The target is bacterial thioredoxin: MATQTLTQQNFDETVTGNDVVLVDFWADWCGPCKQFAPTFEKSSENHPDVVFGKVDTEAEQGLAAAANIRSIPTLMAFREGVLVFAQPGALPQSALEDLVGQVKALDMDEVRKQIAEQQAASE

The starting antibody Fv, with heavy chain (HC) and light chain (LC) each numbered sequentially: VH: EVQLVQSGAEVKKPGSSVKVSCKASGGNFRKLAISWVRQAPGQGLEWMGGIIPIFEVVNYAQKFQGRVTITADESTSTAYMELSSLRSEDTAVYYCARGDPGMLFQPWLVASWGQGTLVTVSS VL: NFMLTQPHSVSESPGKTVTISCTRSSGSIVLPFPYWYQQRPGSAPTTVIYRSINRPSGVPDRFSGSIDSSSNSASLTISGLKTEDEADYYCQSADIQQSIGVFGGGTKLTVL

Folding the sequences together gives this model.
Amino acid sequence: MATQTLTQQNFDETVTGNDVVLVDFWADWCGPCKQFAPTFEKSSENHPDVVFGKVDTEAEQGLAAAANIRSIPTLMAFREGVLVFAQPGALPQSALEDLVGQVKALDMDEVRKQIAEQQAASE
Amino acid sequence: EVQLVQSGAEVKKPGSSVKVSCKASGGNFRKLAISWVRQAPGQGLEWMGGIIPIFEVVNYAQKFQGRVTITADESTSTAYMELSSLRSEDTAVYYCARGDPGMLFQPWLVASWGQGTLVTVSS
Amino acid sequence: NFMLTQPHSVSESPGKTVTISCTRSSGSIVLPFPYWYQQRPGSAPTTVIYRSINRPSGVPDRFSGSIDSSSNSASLTISGLKTEDEADYYCQSADIQQSIGVFGGGTKLTVL
């Protein structure tokens, strides 16, 4: 079992403390969320170096609001603590595997440089 | 450099549908984020939706949900936008647009534009 | 959802400087990075500013972008105005979590 439950208390530490974190925002009443869950779990077993986190939006309403979740399932990816992917809806297995590869291939020095230049320009 | 070439102008009757193509060249089509943007005569730009083939992601603006279908054919490197139940208000130039490569978290912000396709809906 | 508000029109004389604002109604203008497009009459738009402040190859350096986080706005500044700059200008941002794009209403620049 490679997926982890994320809550208001551990979300920030998990996202900032790991190289790659994928997050599945779900709820028990959500049929498409339950259909996506096996796909998410299977990918977690293929990538022991990646954190596959699950947020129950009913139990973590404050976290879901802070993440501006407006539909479920929603999939997010973080690289080195930076949000680098966010899409409403589930992904099929092959697309989820491709996402992991694309997140790992990001040039995070370039991404952080762009963000820093943006923040400096907002003077 | 990715170039986007769209299909030719169309004249349609109310109640019918139109399917506009956008052929991409000079890049990895699967990794492109392709948006569709329309502009009615004398009006501004309006984002309709977009597709990211590698992630099998399709998103629509709420205004067009249920009338617009966006698809991609990877074998021909071509994206399509189909708008159904056409009304005279759908008379517009329809643009395809490519997102900024390497910006997974903001895929719909436009790096380059297609030439546009005029669709005229007249009775 | 949020709105991007631009002035409907601006005008200025050749050789002068104009600034076109783009104010975001909710969420931050800083991220996602705003983009700017120029559209001449009868033509497709072209990207003149990407990622808030950067110019694509071929865009003159008299075009510049900036951000003011205190007013939650982006600006396009065109110095040394030329008659060829007469066009419509659009800003764009996005809603990251909903994964949708949002355009400003557009600004008609007249060079008198």
């Amino acid at each position: 079992m490679a997926t982890q439950t994320l809550t208001q208390q551990n979300f920030d530490e998990t996202v900032t403390g790991n190289d790659v974190v994928l997050v599945d925002f779900w709820a028990d009443w959500c049929g498409p969320c339950k259909q996506f869950a096996p796909t998410f779990e299977k990918s977690s077993e293929n990538h022991p170096d990646v954190v596959f986190g699950k947020v129950d939006t009913e139990a973590e309403q404050g976290l879901a609001a802070a993440a501006n979740i407006r539909s479920i399932p929603t999939l997010m990816a973080f690289r080195e603590g930076v949000l680098v992917f966010a899409q409403p809806g589930a992904l099929p297995q092959s697309a989820l595997e491709d996402l992991v590869g694309q997140v790992k291939a990001l040039d995070m020095d370039e991404v952080r440089k762009q963000i820093a230049e943006q923040q400096a320009a907002s003077e | 450099e990715v170039q986007l070439v769209q299909s030719g102008a169309e004249v349609k009757k109310p109640g019918s549908s139109v399917k506009v193509s956008c052929k991409a060249s000079g890049g990895n089509f699967r990794k492109l984020a392709i948006s569709w943007v329309r502009q009615a005569p004398g009006q501004g730009l309006e984002w309709m939706g977009g597709i990211i083939p590698i992630f099998e992601v399709v998103n629509y603006a709420q205004k067009f949900q249920g009338r617009v279908t966006i698809t991609a054919d990877e074998s021909t490197s071509t994206a399509y936008m189909e708008l159904s139940s056409l009304r005279s208000e759908d008379t517009a130039v329809y643009y395809c647009a490519r997102g900024d490569p390497g910006m997974l978290f903001q895929p719909w912000l436009v790096a380059s534009w297609g030439q546009g396709t005029l669709v005229t809906v007249s009775s | 959802n949020f709105m991007l508000t631009q002035p409907h029109s601006v005008s200025e004389s050749p050789g002068k400087t104009v600034t076109i604002s783009c104010t975001r109604s909710s969420g931050s203008i800083v991220l996602p990075f705003p983009y700017w497009y120029q559209q001449r009459p009868g033509s497709a738009p072209t990207t003149v500013i990407y990622r808030s402040i950067n110019r694509p190859s071929g865009v003159p350096d008299r075009f510049s972008g900036s951000i003011d986080s205190s007013s939650n706005s982006a600006s396009l500044t065109i110095s040394g105005l030329k008659t060829e700059d007469e066009a419509d200008y659009y800003c764009q941002s996005a809603d990251i979590q909903q994964s949708i794009g949002v355009f400003g209403g557009g600004t008609k620049l007249t060079v008198l």

All structures and binding effects here are computed predictions, not bench measurements.

The first variant changes HC Phe105 to Thr in CDR-H3, where the Phe rests against target Val84 and shares a backbone hydrogen bond with it. The result is a predicted gain, making this the current lead. Thr lacks that bond in this model but touches a longer stretch of the target strand: Leu83, Val84 and Phe85. A small, beta-branched side chain probably fits alongside the strand more easily than a ring.

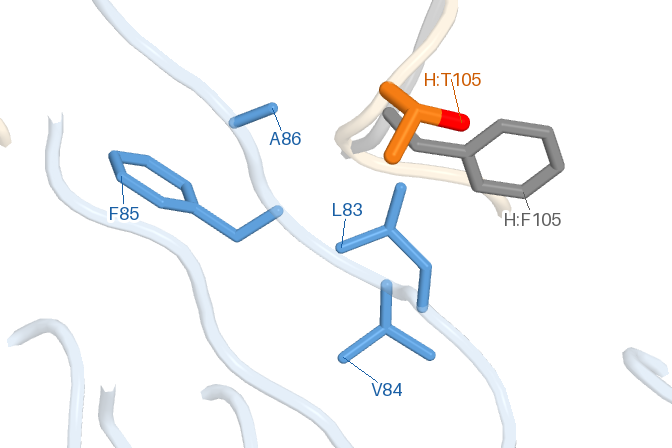
HC Phe105 to Thr beside target Leu83, Val84 and Phe85, with the old side chain gray, the new one orange and the target blue. Here and below, any dashes link polar atoms that lie close in one sampled model; the text goes by what most predictions agree on, which may be fewer bonds.

Next is LC Gln97 to Ile in CDR-L3. The Gln hydrogen bonds to target Asn68 and the backbone of target Ala67. A large predicted gain follows, and the change is kept. Ile stays against target Asn68 and reaches Met76, while LC Gln98 picks up a hydrogen bond to the target's Asn68 backbone. Covering the nonpolar methionine seems to be worth more than the old polar contacts.

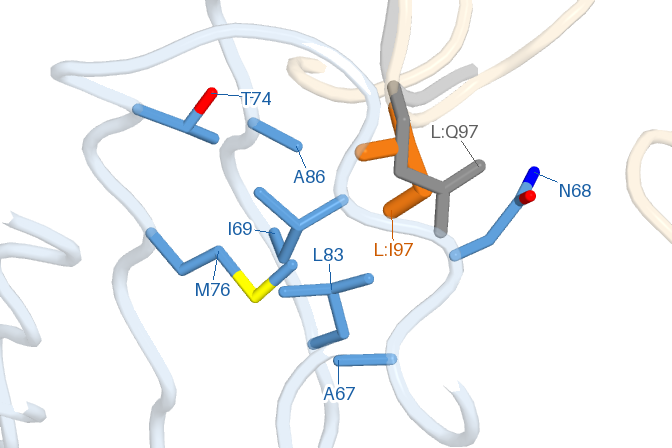
LC Gln97 to Ile, with target residues including Ala67, Asn68 and Met76.

LC Pro32 to Ser alters a CDR-L1 residue that has no consistent contact with the target. It gives a predicted gain and joins the lead. LC Ser32 and Val30 both make backbone hydrogen bonds to target Gln118, and LC Phe33 meets target Ile115. Removing the proline ring may let the loop settle against this helix.

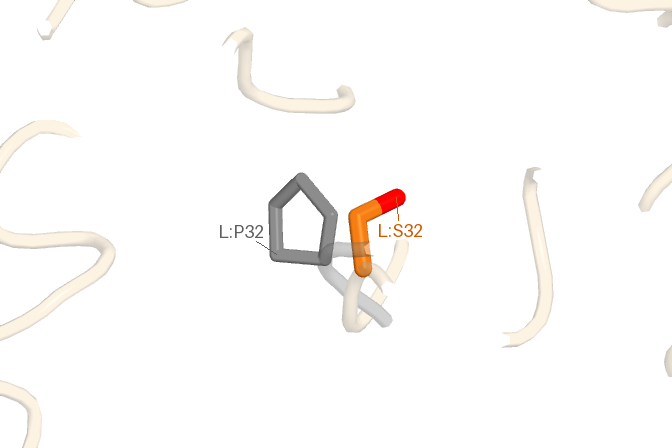
LC Pro32 to Ser, with no target residue near enough to show.

HC Arg30 to His in CDR-H1 comes together with HC Ile54 to Arg in CDR-H2. The original Arg forms a salt bridge with target Asp98, and the Ile lies against target Asp98 and Gln102. The pair produces a large predicted loss and is dropped. HC His30 only grazes target Asp98, although HC Arg54 takes over the salt bridge and hydrogen bonds to target Gln102. Relocating the charge apparently does not replace the original arrangement, but either change could be responsible.

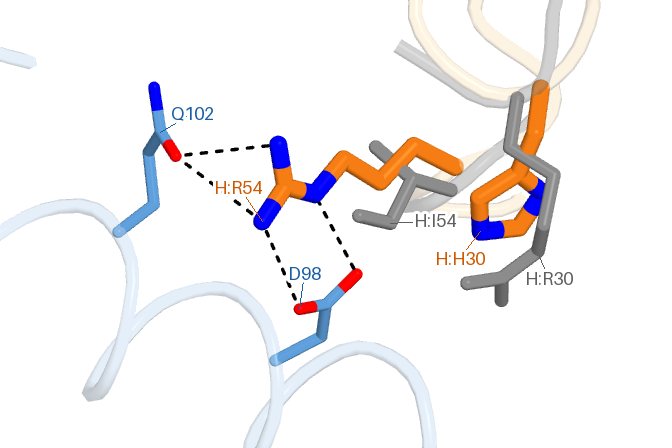
HC Arg30 to His and HC Ile54 to Arg near target Asp98 and Gln102.

Back in CDR-H3, a variant combines HC Gly102 to Leu with HC Pro107 to Glu. The Gly has no stable partner, and the Pro just brushes target Gln87. This is a predicted gain, so both carry forward. Leu nestles against target Glu110, Val111 and Gln114, and the new Glu hydrogen bonds to target Gln87. Between them, HC Met103 gains contact with target Val84 and Val111, and HC Leu104 pairs its backbone with that of target Val84. Added nonpolar coverage and hydrogen bonding could both contribute.

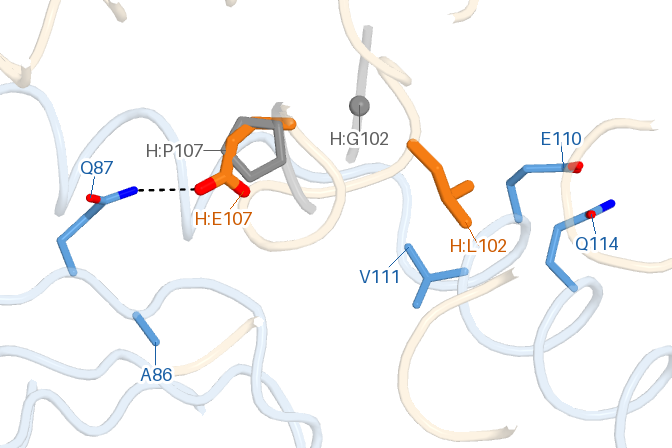
HC Gly102 to Leu and HC Pro107 to Glu, with target Gln87, Glu110, Val111 and Gln114.

In CDR-L2, LC Arg51 to His is paired with LC Ile53 to Val. The Arg leans on target Gln114, and the Ile on target Glu117 and Ala121. With a predicted loss, the current lead stands. His still touches target Gln114, but Val no longer reaches Ala121, and the LC framework loses contacts with target Ser122. Shorter side chains may cover the helix less well, though this variant cannot separate their effects.

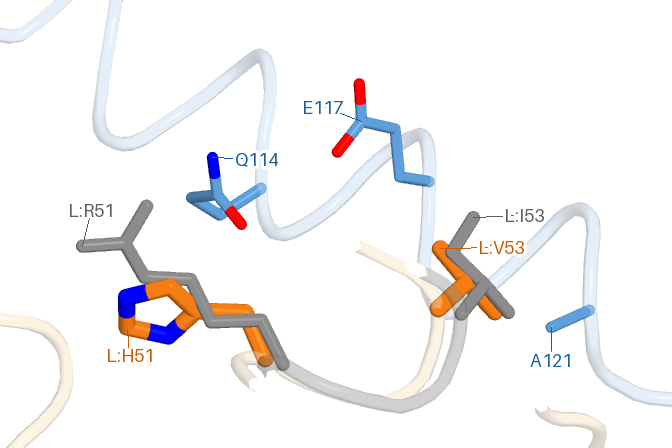
LC Arg51 to His and LC Ile53 to Val alongside target Gln114, Glu117 and Ala121.

HC Asn59 to Arg replaces a CDR-H2 residue that hydrogen bonds to target Gln87. The model predicts a loss, and Asn stays. Arg lies against target Pro88 and gives up the bond. The likely explanation is reach: the short amide places its polar group where the longer Arg cannot.

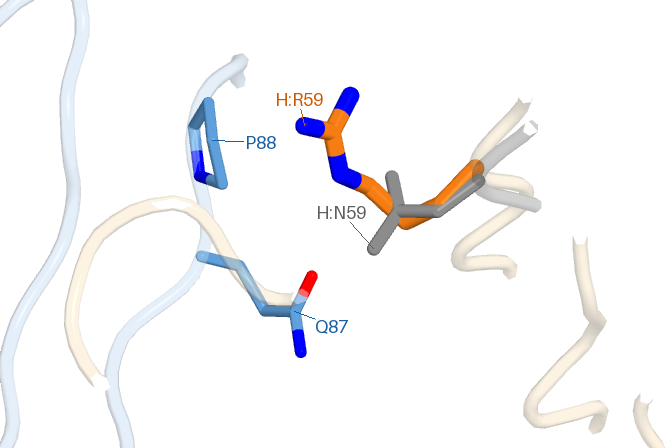
HC Asn59 to Arg next to target Gln87 and Pro88.

Then comes HC Thr105 to Leu. In the current lead, Thr contacts target Leu83, Val84 and Phe85 and now also has a backbone hydrogen bond with Val84. Leu brings a predicted loss and is set aside. It touches the same residues, but the backbone bond disappears. Since Thr outranks both Phe and Leu, compact shape appears to matter more here than hydrophobic bulk.

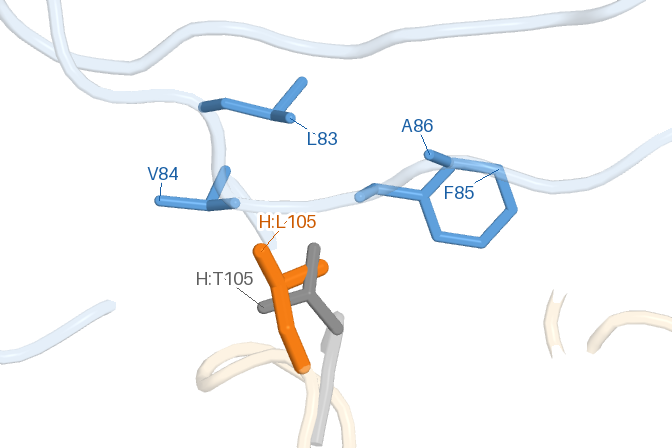
HC Thr105 to Leu along target Leu83 through Ala86.

LC Ser99 to Asp changes a CDR-L3 hydrogen bond partner of target Gln87. The predicted loss is large, so the lead keeps Ser. Asp touches target Gln87 without bonding to it, and HC Glu107 loses its own bond to that residue. A second carboxylate near the same glutamine may disturb the network through its size or charge.

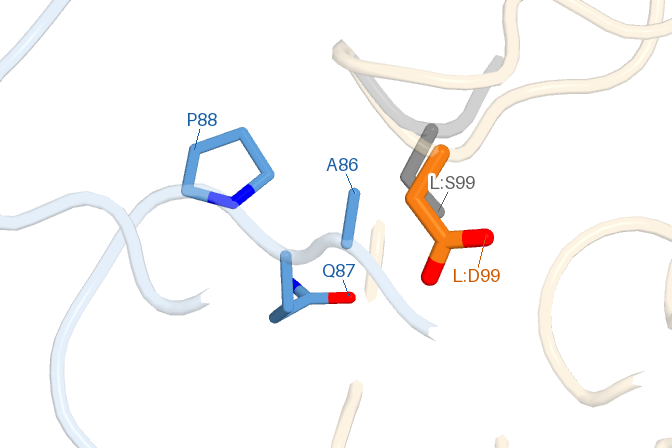
LC Ser99 to Asp with target Ala86, Gln87 and Pro88.

LC Arg51 to Lys swaps one positive side chain for another where CDR-L2 meets target Gln114. It comes out as a predicted loss and is not retained. Lys keeps that contact and adds a backbone hydrogen bond to target Gln118, but LC Val30 loses its bond there, and CDR-H3 sheds some packing with target Leu83 and Val84. Charge alone seems insufficient, although the local contacts do not explain the preference for Arg.

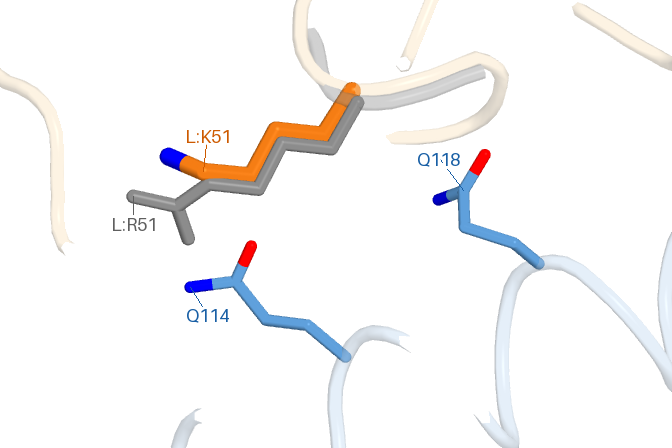
LC Arg51 to Lys near target Gln114 and Gln118.

Another variant joins LC Ser52 to Trp in CDR-L2 with LC Ile97 to Phe in CDR-L3. The Ser hydrogen bonds to target Gln118, while the Ile sits against target Asn68 and Met76. Together they give a large predicted loss, and neither is kept. The model cannot place this binder reliably, so there are no new contacts to interpret. Crowding by either aromatic ring is plausible but unproven.

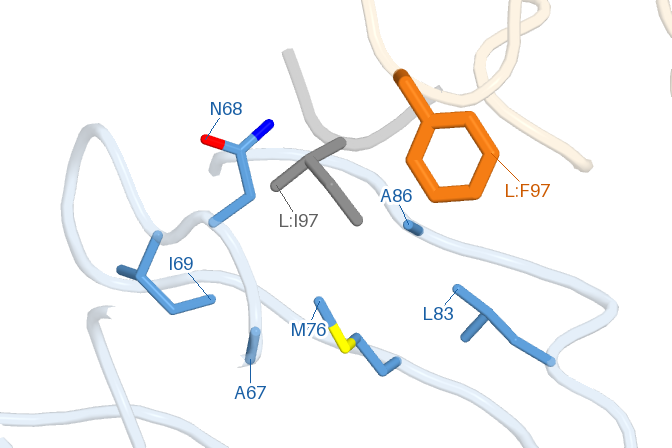
LC Ile97 to Phe, with target residues including Asn68, Met76 and Leu83.

LC Asp95 to Gln changes a CDR-L3 residue that, in the current lead, only skims target Asn68. Here the prediction is a large loss, leaving Asp in place. Gln makes glancing contact with target Asn68 and Arg70, while several HC contacts drop away. Its direct contacts do not account for so large an effect. Asp formed a salt bridge with target Arg70 in the first variant, so its charge may help, or it may support the loop's shape.

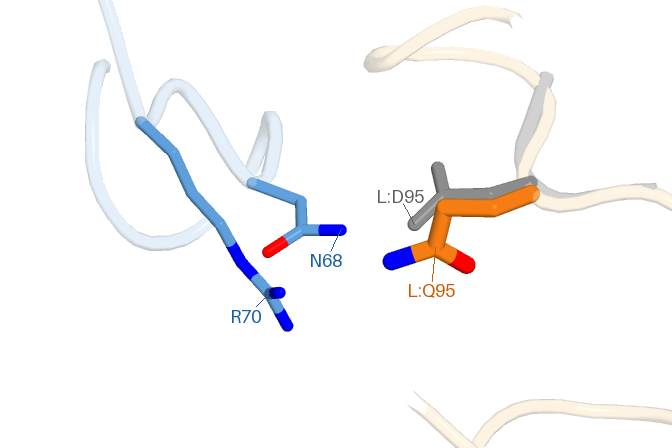
LC Asp95 to Gln beside target Asn68 and Arg70.

With LC Ser99 to Ile, a nonpolar side chain replaces the Ser that bonds to target Gln87. A large predicted loss rules it out. Ile contacts target Ala86 and Gln87, but both this position and HC Glu107 lose their hydrogen bonds to the glutamine. Asp had the same effect on those bonds, which suggests that the site needs a small hydroxyl and that charge was not the whole problem.

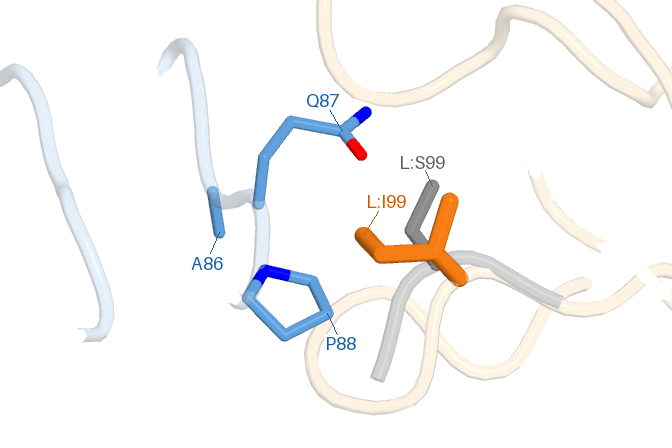
LC Ser99 to Ile with target Ala86, Gln87 and Pro88.

HC Glu107 to Lys reverses the charge of the CDR-H3 residue that hydrogen bonds to target Gln87. The outcome is a predicted loss, and Glu remains. Lys hardly reaches target Ala86 and Gln87, and HC Leu104 loses its backbone bond with target Val84. Glu probably helps hold the loop against the strand by accepting a hydrogen bond from the glutamine.

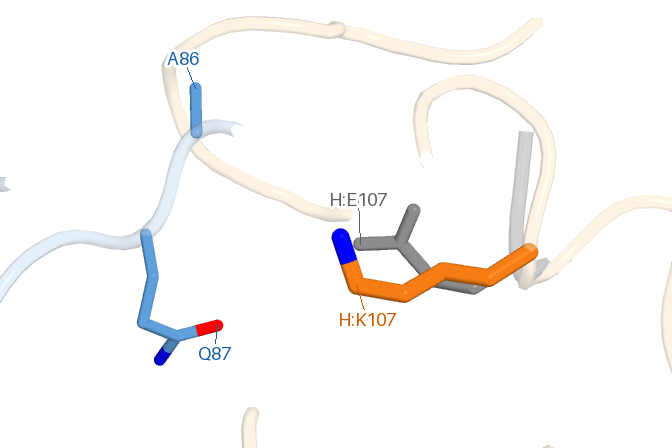
HC Glu107 to Lys near target Ala86 and Gln87.

The best design overall carries HC Gly102 to Leu, Phe105 to Thr and Pro107 to Glu, plus LC Pro32 to Ser and Gln97 to Ile. It shows a large predicted gain over the start, with a confidently modelled interface.

Its sequence is: VH: EVQLVQSGAEVKKPGSSVKVSCKASGGNFRKLAISWVRQAPGQGLEWMGGIIPIFEVVNYAQKFQGRVTITADESTSTAYMELSSLRSEDTAVYYCARGDPLMLTQEWLVASWGQGTLVTVSS VL: NFMLTQPHSVSESPGKTVTISCTRSSGSIVLSFPYWYQQRPGSAPTTVIYRSINRPSGVPDRFSGSIDSSSNSASLTISGLKTEDEADYYCQSADIIQSIGVFGGGTKLTVL

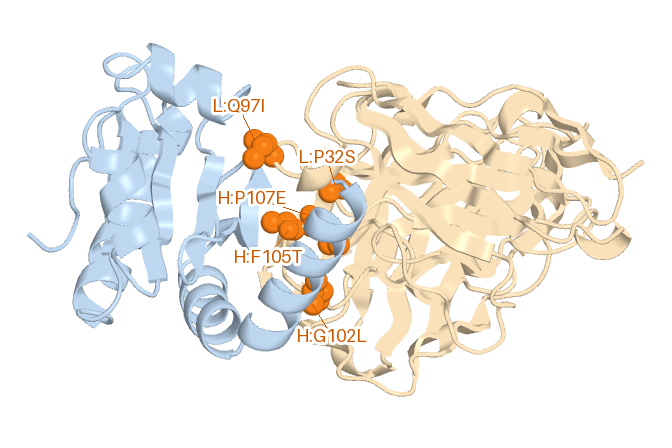
The whole final complex, with the target pale blue, the binder pale orange and side chains that differ from the start as orange spheres.

For this target, the predictions favor a CDR-H3 that lies along the strand at target Leu83 to Phe85 and makes backbone hydrogen bonds with Val84. Compact Thr suits HC 105 better than Phe or Leu, and nonpolar HC Leu102 and Met103 cover target Val111. Around target Gln87, they favor well-placed polar partners: HC Asn59, HC Glu107 and especially the small LC Ser99. In CDR-L3, they also prefer aliphatic Ile at LC 97, against target Met76, and Asp at LC 95.

Along the target helix bearing Gln114 and Gln118, the preferred LC set is Ser32, Arg51, Ser52 and Ile53. At target Asp98 and Gln102, it is positive HC Arg30 with nonpolar HC Ile54 and Phe55. Support is weaker for LC 52 and 53 and HC 30, 54 and 102, which were changed only in pairs, and HC 55 and 103 were never varied. The predictions argue against trading hydrogen bonds to target Gln87 for bulk, moving the Arg from HC 30 to HC 54, or placing large aromatics at LC 52 and 97 together.